# Refining a nanobody against a DUF5678 domain

The target is a DUF5678 domain-containing protein from the Parcubacteria group, and the sequence shown may be one domain of it.

Target sequence: MSEKFIGKNIKLSLEFDRYLSKHPDTFKKIPKGACVVITVKGDDAFNRQSKILVDKTRTKTRKCIEARKEGSRWILQPSAV

Starting nanobody: QVQLQESGGGLVQAGGSLRLSCAAAGRTDSIQLMGWFRQAPGKEREFVGTMLLPDGEPYYADSVKGRFIISRDNAKNTVYLQMNSLKPEDTAVYYCAAQNNEVRTKPSTFYWGQGTQVTVSS

Predicted complex (target, then binder):
């Protein structure tokens, strides 16, 4: 994984955490214990590496949900596969 | 869900060394990054370095490359920051941080320790 990817992953993850704290209805939509994959509209290279990182650390029994940043908003959607 | 405990901070003279430890407890299986941030008085919190836990690969901010070394002990869920050739500008509160990809009772993918003070005197 590149330094650029790691830096962007940290930044986006902190942004998502702030968003969840301000939007309890969005937090409630995340299944308890779900793994979260951070992605961003328009950066396919980042999105591929983000999914690889989660695959390396997730357990077989956990469902994953994609948290996709689109502009200033976050969209929750089922993880592809 | 993840609790982080830092130790090892203190007062040291310029040119000296310190070793920080951060032990993780709780639901540690889904931690994908563990590392360090620091905050000096009047400044924003800044990234110091992190380890990608699945691979054990470290990543550092430019200001600390070659002086700071991140290592781990997987059996103890502990990450270390060896700080060498310390300078007065390294003076800060150092925070352990972990990124957990599991969301449960807290609306957070990141977890933080309470911080440990490092003071480097000239």
């Amino acid at each position: 994984m590149s330094e650029k990817f790691i830096g962007k992953n940290i930044k986006l993850s902190l942004e998502f955490d702030r968003y969840l704290s301000k939007h309890p209805d969005t937090f409630k939509k995340i299944p308890k214990g779900a793994c979260v994959v951070i992605t961003v509209k328009g950066d396919d290279a980042f999105n591929r590496q983000s999914k690889i990182l989660v695959d390396k650390t997730r357990t077989k029994t956990r469902k994953c949900i994609e948290a996709r940043k689109e502009g200033s908003r976050w969209i929750l959607q089922p993880s592809a596969v | 869900q993840v609790q982080l405990q830092e130790s090892g901070g203190g007062l040291v003279q310029a040119g000296g060394s310190l070793r920080l430890s951060c032990a993780a407890a709780g639901r540690t299986d889904s931690i994908q990054l563990m590392g360090w941030f620091r905050q000096a008085p009047g400044k924003e919190r800044e990234f110091v370095g992190t380890m990608l836990l699945p691979d054990g690969e470290p990543y550092y901010a430019d200001s600390v490359k070659g002086r700071f070394i991140i290592s781990r002990d997987n059996a103890k869920n502990t990450v270390y920051l060896q700080m060498n050739s310390l300078k007065p500008e390294d003076t800060a509160v150092y925070y352990c941080a972990a990124q957990n990809n599991e969301v449960r009772t807290k609306p957070s993918t990141f977890y933080w320790g309470q911080g440990t003070q490092v003071t480097v005197s000239s």

Numbering runs sequentially along each chain, without an antibody scheme. All structures here are modeled, so every effect on binding is a prediction rather than a measurement.

## The site

The nanobody's CDR3 loop pairs its backbone with target Gly33, Ala34 and Val36, sets a valine against target Phe27 and Ile30, and meets the target helix carrying Ser13, Leu14 and Asp17. CDR2 covers the target's N-terminus and, with CDR1, reaches target Leu53, Lys56 and Thr57.

Every change is on the nanobody. Each variant is compared with the template, meaning the best design so far.

## Variant 1: Pro54 to Ser, Asp55 to Arg, Glu102 to Gln

Predicted binding is about unchanged, and the starting design remains the template. Salt bridges to target Lys56 and Arg62 disappear, and Ser54 gives up the proline's packing. New framework contacts with target Ile10 and Leu14 may compensate.

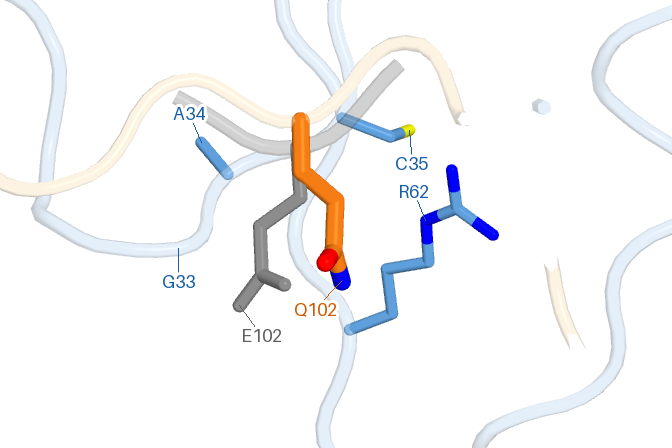
Glu102 to Gln near target Gly33, Cys35 and Arg62, with the old side chain gray, the new one orange and target residues blue. In every panel, a dashed line is a polar contact in that particular model; some don't hold up in repeat predictions, and the text doesn't count them.

## Variant 2: Gln32 to Asp, Pro107 to Arg

This pair is predicted to impair binding greatly. Asp32 still rests against target Leu53 and Thr57 but loses the hydrogen bond to the latter. Arg107 trades target Leu20 for Ser21 while keeping Phe27. A flexible, charged side chain may suit that nonpolar patch poorly, though neither change is tested alone.

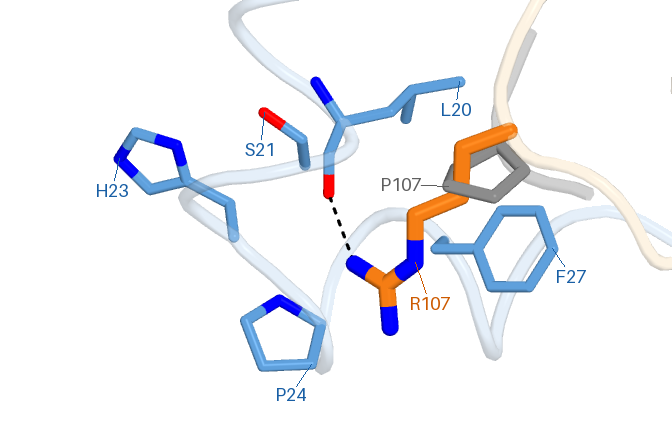
Pro107 to Arg beside target Leu20, Ser21 and Phe27.

## Variant 3: Glu102 to Ile, Val103 to Ile

The two isoleucines are predicted to improve binding, and both enter the template. Position 102 loses its salt bridge to target Arg62 and now lies against target Gly33 and Cys35. Ile103 keeps the valine's backbone hydrogen bonds and brings an extra carbon to target Phe27, Ile30 and Val36. Fuller hydrophobic packing is a plausible reason, but either change could be responsible.

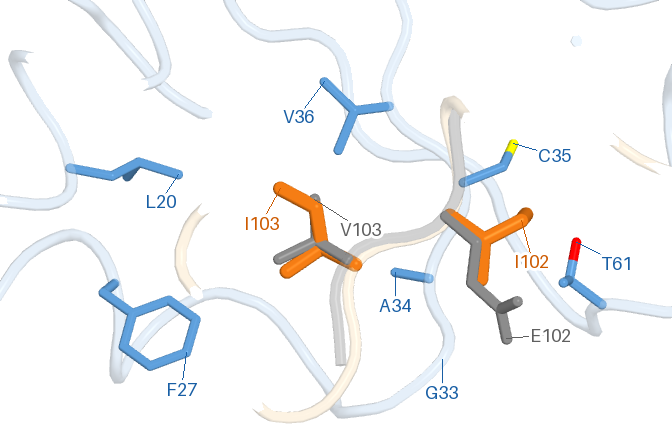
Glu102 to Ile and Val103 to Ile by target Phe27, Gly33, Cys35 and Val36.

## Variant 4: Asn101 to Phe, Lys106 to Gly

Here predicted binding is severely impaired. Phe101 keeps the backbone bond to target Val36 and adds packing with target Cys35, Val54, Thr57 and Arg58, while position 106 only grazes the target either way. Those contacts do not explain the drop, although glycine might loosen the loop.

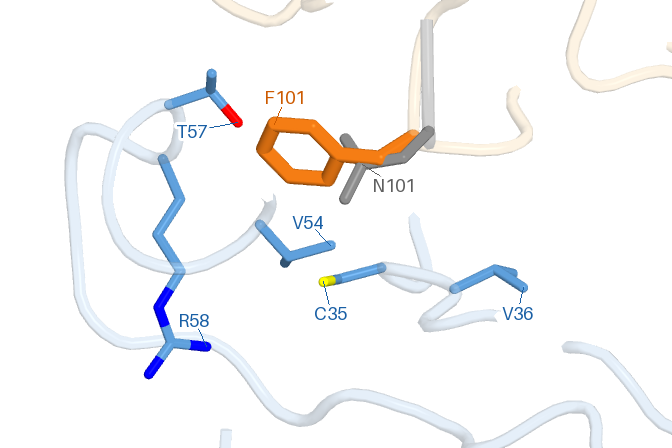
Asn101 to Phe among target Cys35, Val36, Val54, Thr57 and Arg58.

## Variant 5: Gln32 to Met, Asp55 to Glu, Lys106 to Leu

These changes are predicted to impair binding sharply. In the template, Gln32 meets target Leu53 and Thr57, and Asp55 pairs with target Lys56. The variant cannot be placed reliably on the target, so the cause stays unknown.

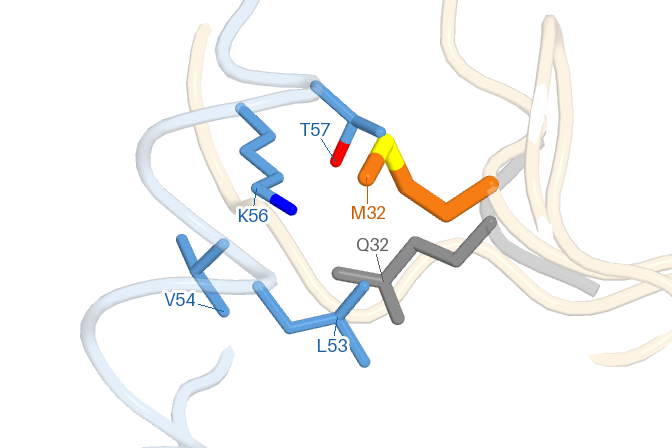
Gln32 to Met near target Leu53 and Thr57, with the variant laid onto the template's pose.

## Variant 6: Gln32 to Asp, Asn101 to Phe, Thr109 to Leu

This combination is predicted to improve binding and becomes the template. Phe101 adds an aromatic ring against target Leu53, Val54 and Thr57, while Asp32 leaves target Leu53 and hydrogen bonds to the backbone of target Arg58. Leu109 loses the threonine's side-chain bond to target Asp17 but keeps the backbone one.

Asp32 and Phe101 each appeared in a much poorer variant, so a setback for a group of changes need not rule out its members.

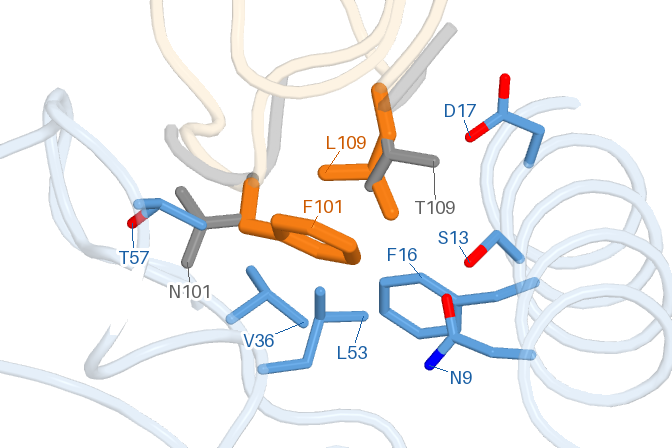
Asn101 to Phe and Thr109 to Leu with target Asp17, Val36, Leu53 and Thr57.

## Variant 7: Leu33 to Phe, Thr105 to Arg

Modeled binding stays about level, and neither change is kept. Phe33 reaches target Ile6 and Leu53, where the leucine had no stable contact, and position 105 stays peripheral. The added packing brings no evident benefit.

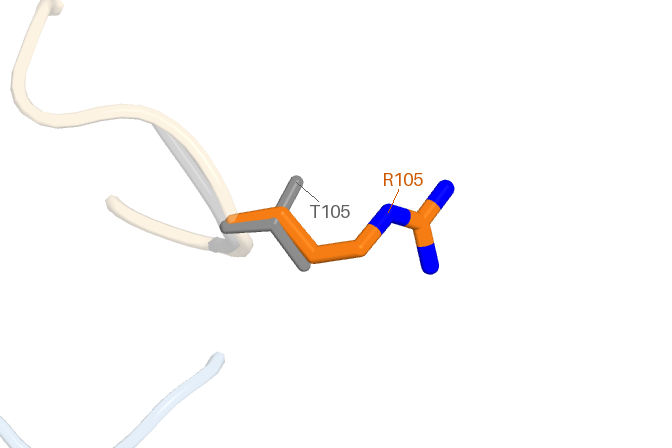
Thr105 to Arg, with no target residue close enough to draw.

## Variant 8: Pro54 to Val, Gln99 to Leu, Pro107 to His

Little difference in binding is predicted, so the template stands. Leu99 replaces a hydrogen bond to target Ser13 with packing. His107 keeps target Phe27 but loses Leu20, and the new valine only brushes target Lys56, where the proline had packed.

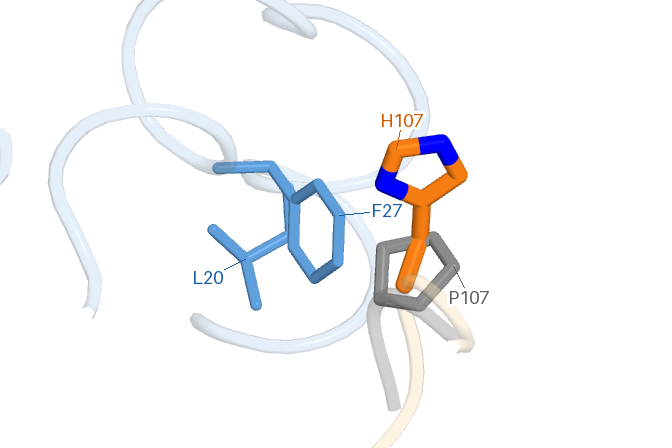
Pro107 to His next to target Leu20 and Phe27.

## Variant 9: Ser30 to Asp, Leu33 to Phe, Thr105 to Arg

Expected binding is much the same, and the template is retained. This is variant 7 plus Asp30, which turns an unengaged position into a salt bridge with target Arg62. The bridge seems to add little, perhaps because water competes for both charges.

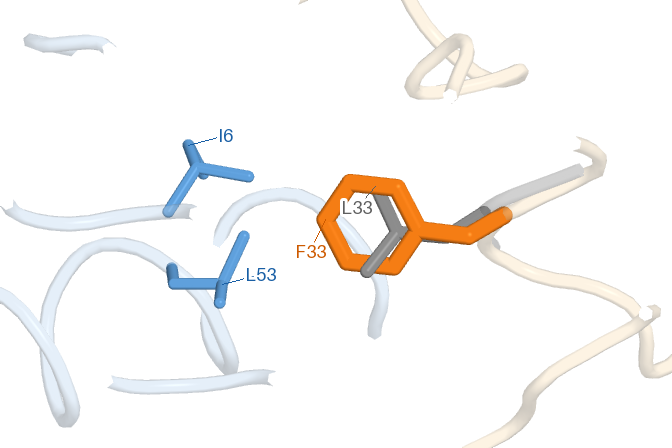
Leu33 to Phe by target Ile6 and Leu53.

## Variant 10: Asp55 to Glu, Pro107 to Ile, Phe110 to Ile

The trio is predicted to impair binding heavily. The template sets Pro107 against target Leu20 and Phe27, and Phe110 against target Ser13, Leu14 and Asp17. Replacing both rings may unseat CDR3, but the modeled complex is too uncertain to show new contacts.

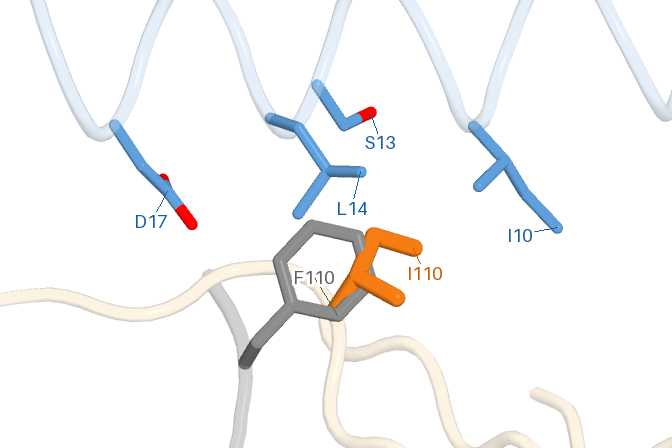
Phe110 to Ile with target Ile10, Ser13, Leu14 and Asp17.

## Variant 11: Ile31 to Gln, Tyr59 to Asn

A large impairment of binding is predicted. Tyr59 spans target Met1, Ser2, Glu3 and Ile6, whereas the smaller asparagine reaches only the last two. Position 31 hardly meets the target in either form, making the lost ring the likelier cause.

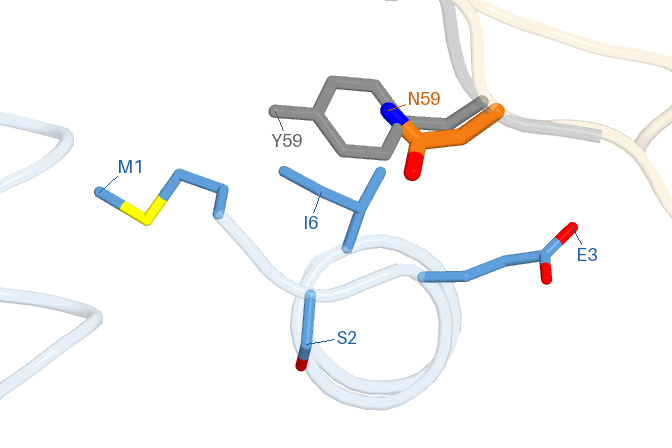
Tyr59 to Asn at target Met1, Ser2, Glu3 and Ile6.

## Variant 12: Ser30 to Asp, Pro54 to Val, Ser108 to Gly

Together these are predicted to improve binding, and all three are carried forward. The valine lies against target Lys56 and Thr57, where the proline met only Lys56. Gly108 gives up a hydrogen bond to target Asp17, which gains one from the backbone of nanobody Phe110. Asp30 makes no lasting contact.

The first two changes appeared in neutral variants, hinting that the glycine, or the combination, lets CDR3 settle differently.

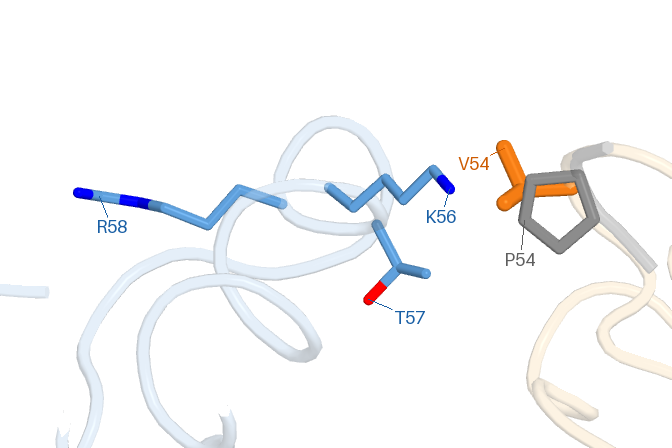
Pro54 to Val alongside target Lys56, Thr57 and Arg58.

## Variant 13: Pro58 to His, Phe110 to Met

Predicted binding is strongly impaired. Met110 keeps the phenylalanine's contacts and adds target Ile10, while His58 has no steady partner. Elsewhere, the nanobody loses some packing against target Ser2, Glu3 and Leu14. That suggests a wider shift, since the local contacts explain little.

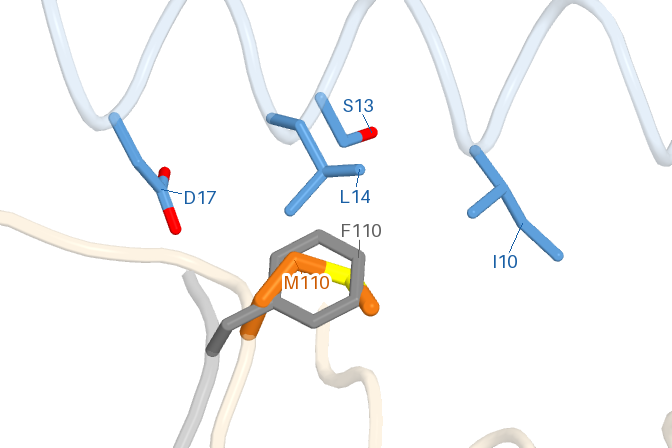
Phe110 to Met facing target Ile10, Ser13, Leu14 and Asp17.

## Variant 14: Thr50 to Ile, Pro58 to Ala, Gly108 to Phe

This set is predicted to impair binding greatly. Ile50 slips away from target Ile10, and Phe108 puts a nonpolar ring against charged target Asp17. The same outlying contacts vanish as in variant 13, which also replaced nanobody Pro58. That proline may help shape CDR2 despite scarcely touching the target.

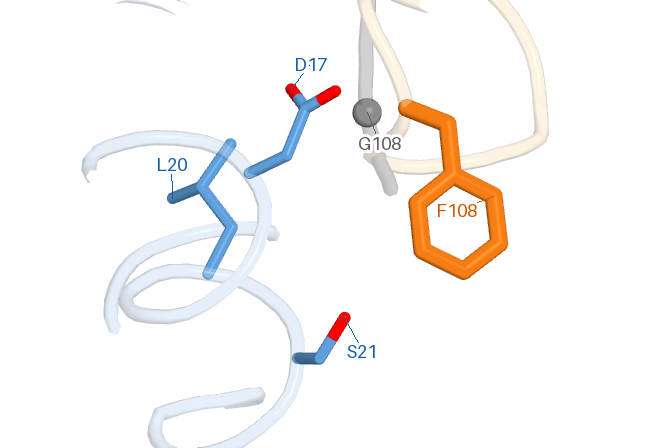
Gly108 to Phe near target Asp17, Leu20 and Ser21.

## Variant 15: Thr50 to Val, Asp55 to Tyr, Ile103 to His

Binding is predicted to be badly impaired. His103 retains the backbone bonds but loses target Val36, and its polar ring probably suits the hydrophobic pocket poorly. Tyr55 swaps the salt bridge with target Lys56 for packing, while Val50 stays on target Ile10.

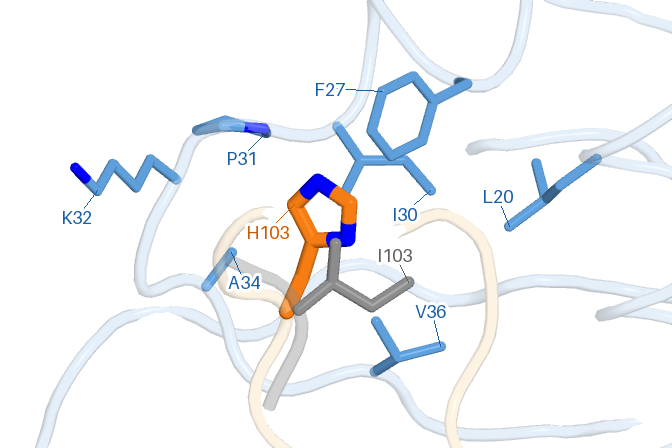
Ile103 to His among target Phe27, Ile30 and Val36.

## Variant 16: Ile102 to Val, Thr105 to Arg, Pro107 to His

These changes are predicted to impair binding. Where Thr105 rested against target Lys32, arginine brings a second positive charge, and His107 mostly withdraws from target Phe27. Those costs may outweigh Val102's added contacts with target Cys35 and Arg62.

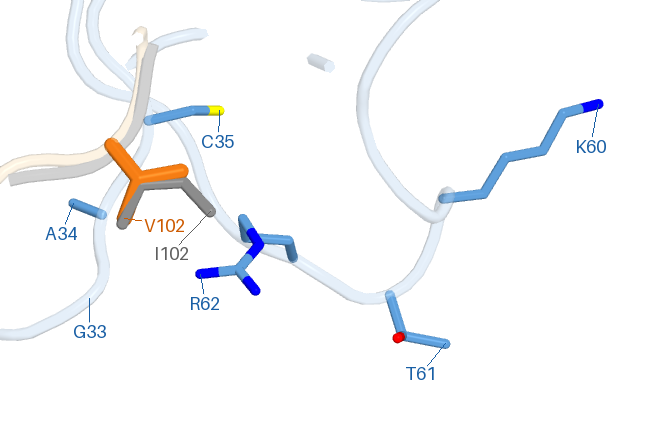
Ile102 to Val beside target Gly33, Cys35 and Arg62.

## Variant 17: Arg104 to Lys, Thr105 to Pro, Pro107 to Arg

The prediction is impaired binding. Position 104 remains marginal, while Pro105 and Arg107 lose firm contact with target Lys32 and Phe27, respectively. Nanobody Ile103 also loses its backbone bond to target Gly33, suggesting that moving the proline distorts the loop.

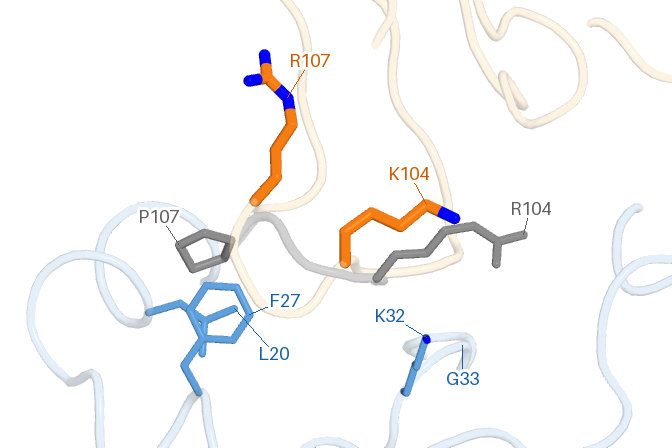
Arg104 to Lys and Pro107 to Arg with target Leu20, Phe27, Lys32 and Gly33.

## Variant 18: Tyr59 to Thr, Ile103 to Leu, Lys106 to Met

This variant is predicted to impair binding severely. Thr59 hydrogen bonds to the backbone of target Met1 but covers less of the N-terminus, and Leu103, branched differently from isoleucine, misses target Val36. Met106 gains packing with target Leu20, Ser21 and Phe27, apparently too little to compensate.

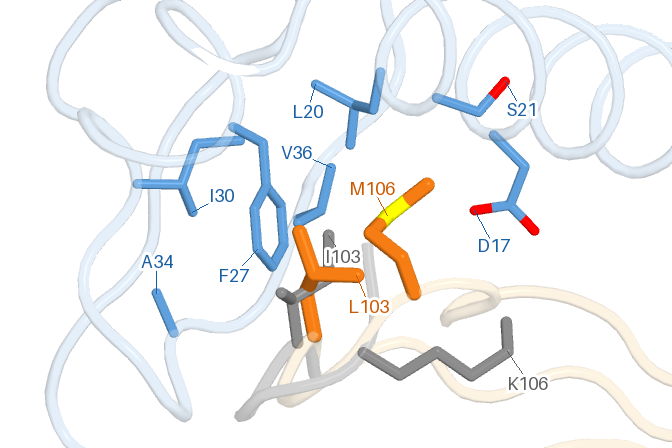
Ile103 to Leu and Lys106 to Met by target Leu20, Ser21, Phe27 and Val36.

## The final design

Variant 12 is the best overall and is predicted to bind far better than the starting nanobody. It carries Ser30 to Asp, Gln32 to Asp, Pro54 to Val, Asn101 to Phe, Glu102 to Ile, Val103 to Ile, Ser108 to Gly and Thr109 to Leu, and its interface is modeled with confidence.

Final sequence: QVQLQESGGGLVQAGGSLRLSCAAAGRTDDIDLMGWFRQAPGKEREFVGTMLLVDGEPYYADSVKGRFIISRDNAKNTVYLQMNSLKPEDTAVYYCAAQNFIIRTKPGLFYWGQGTQVTVSS

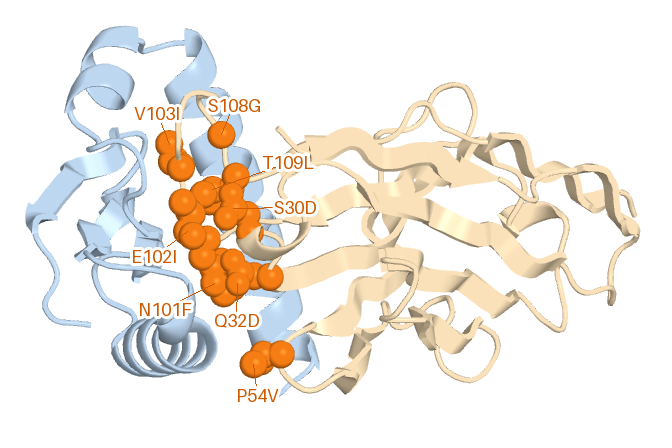
The whole final complex, with the target pale blue, the nanobody pale orange and side chains that differ from the start as orange spheres.

## What this target wants

The predictions favor a CDR3 that combines backbone hydrogen bonds to target Asp17, Gly33, Ala34 and Val36 with well-fitted hydrophobic side chains. On the nanobody, that means aromatic Phe101 against target Leu53, Val54 and Thr57, nonpolar Ile102 over target Gly33, and beta-branched Ile103 among target Phe27, Ile30 and Val36. Further along, a small Gly108 precedes Leu109, which meets target Val36 and Ile38, and Phe110, which lies on target Ser13 and Leu14.

Outside CDR3, the favored design keeps a broad Tyr59 ring over the target's N-terminus, a compact valine at 54 against target Lys56 and Thr57, and framework aromatics on target Ile10 and Leu14.

The predictions argue against shrinking nanobody Tyr59, putting histidine or leucine at 103, or replacing Pro58, Lys106 or Phe110. No variant lacking Pro107 improves, and extra contacts from positions 30 and 33 bring no clear gain. Because the changes came in groups, these preferences are inferences that may shift with the neighboring residues.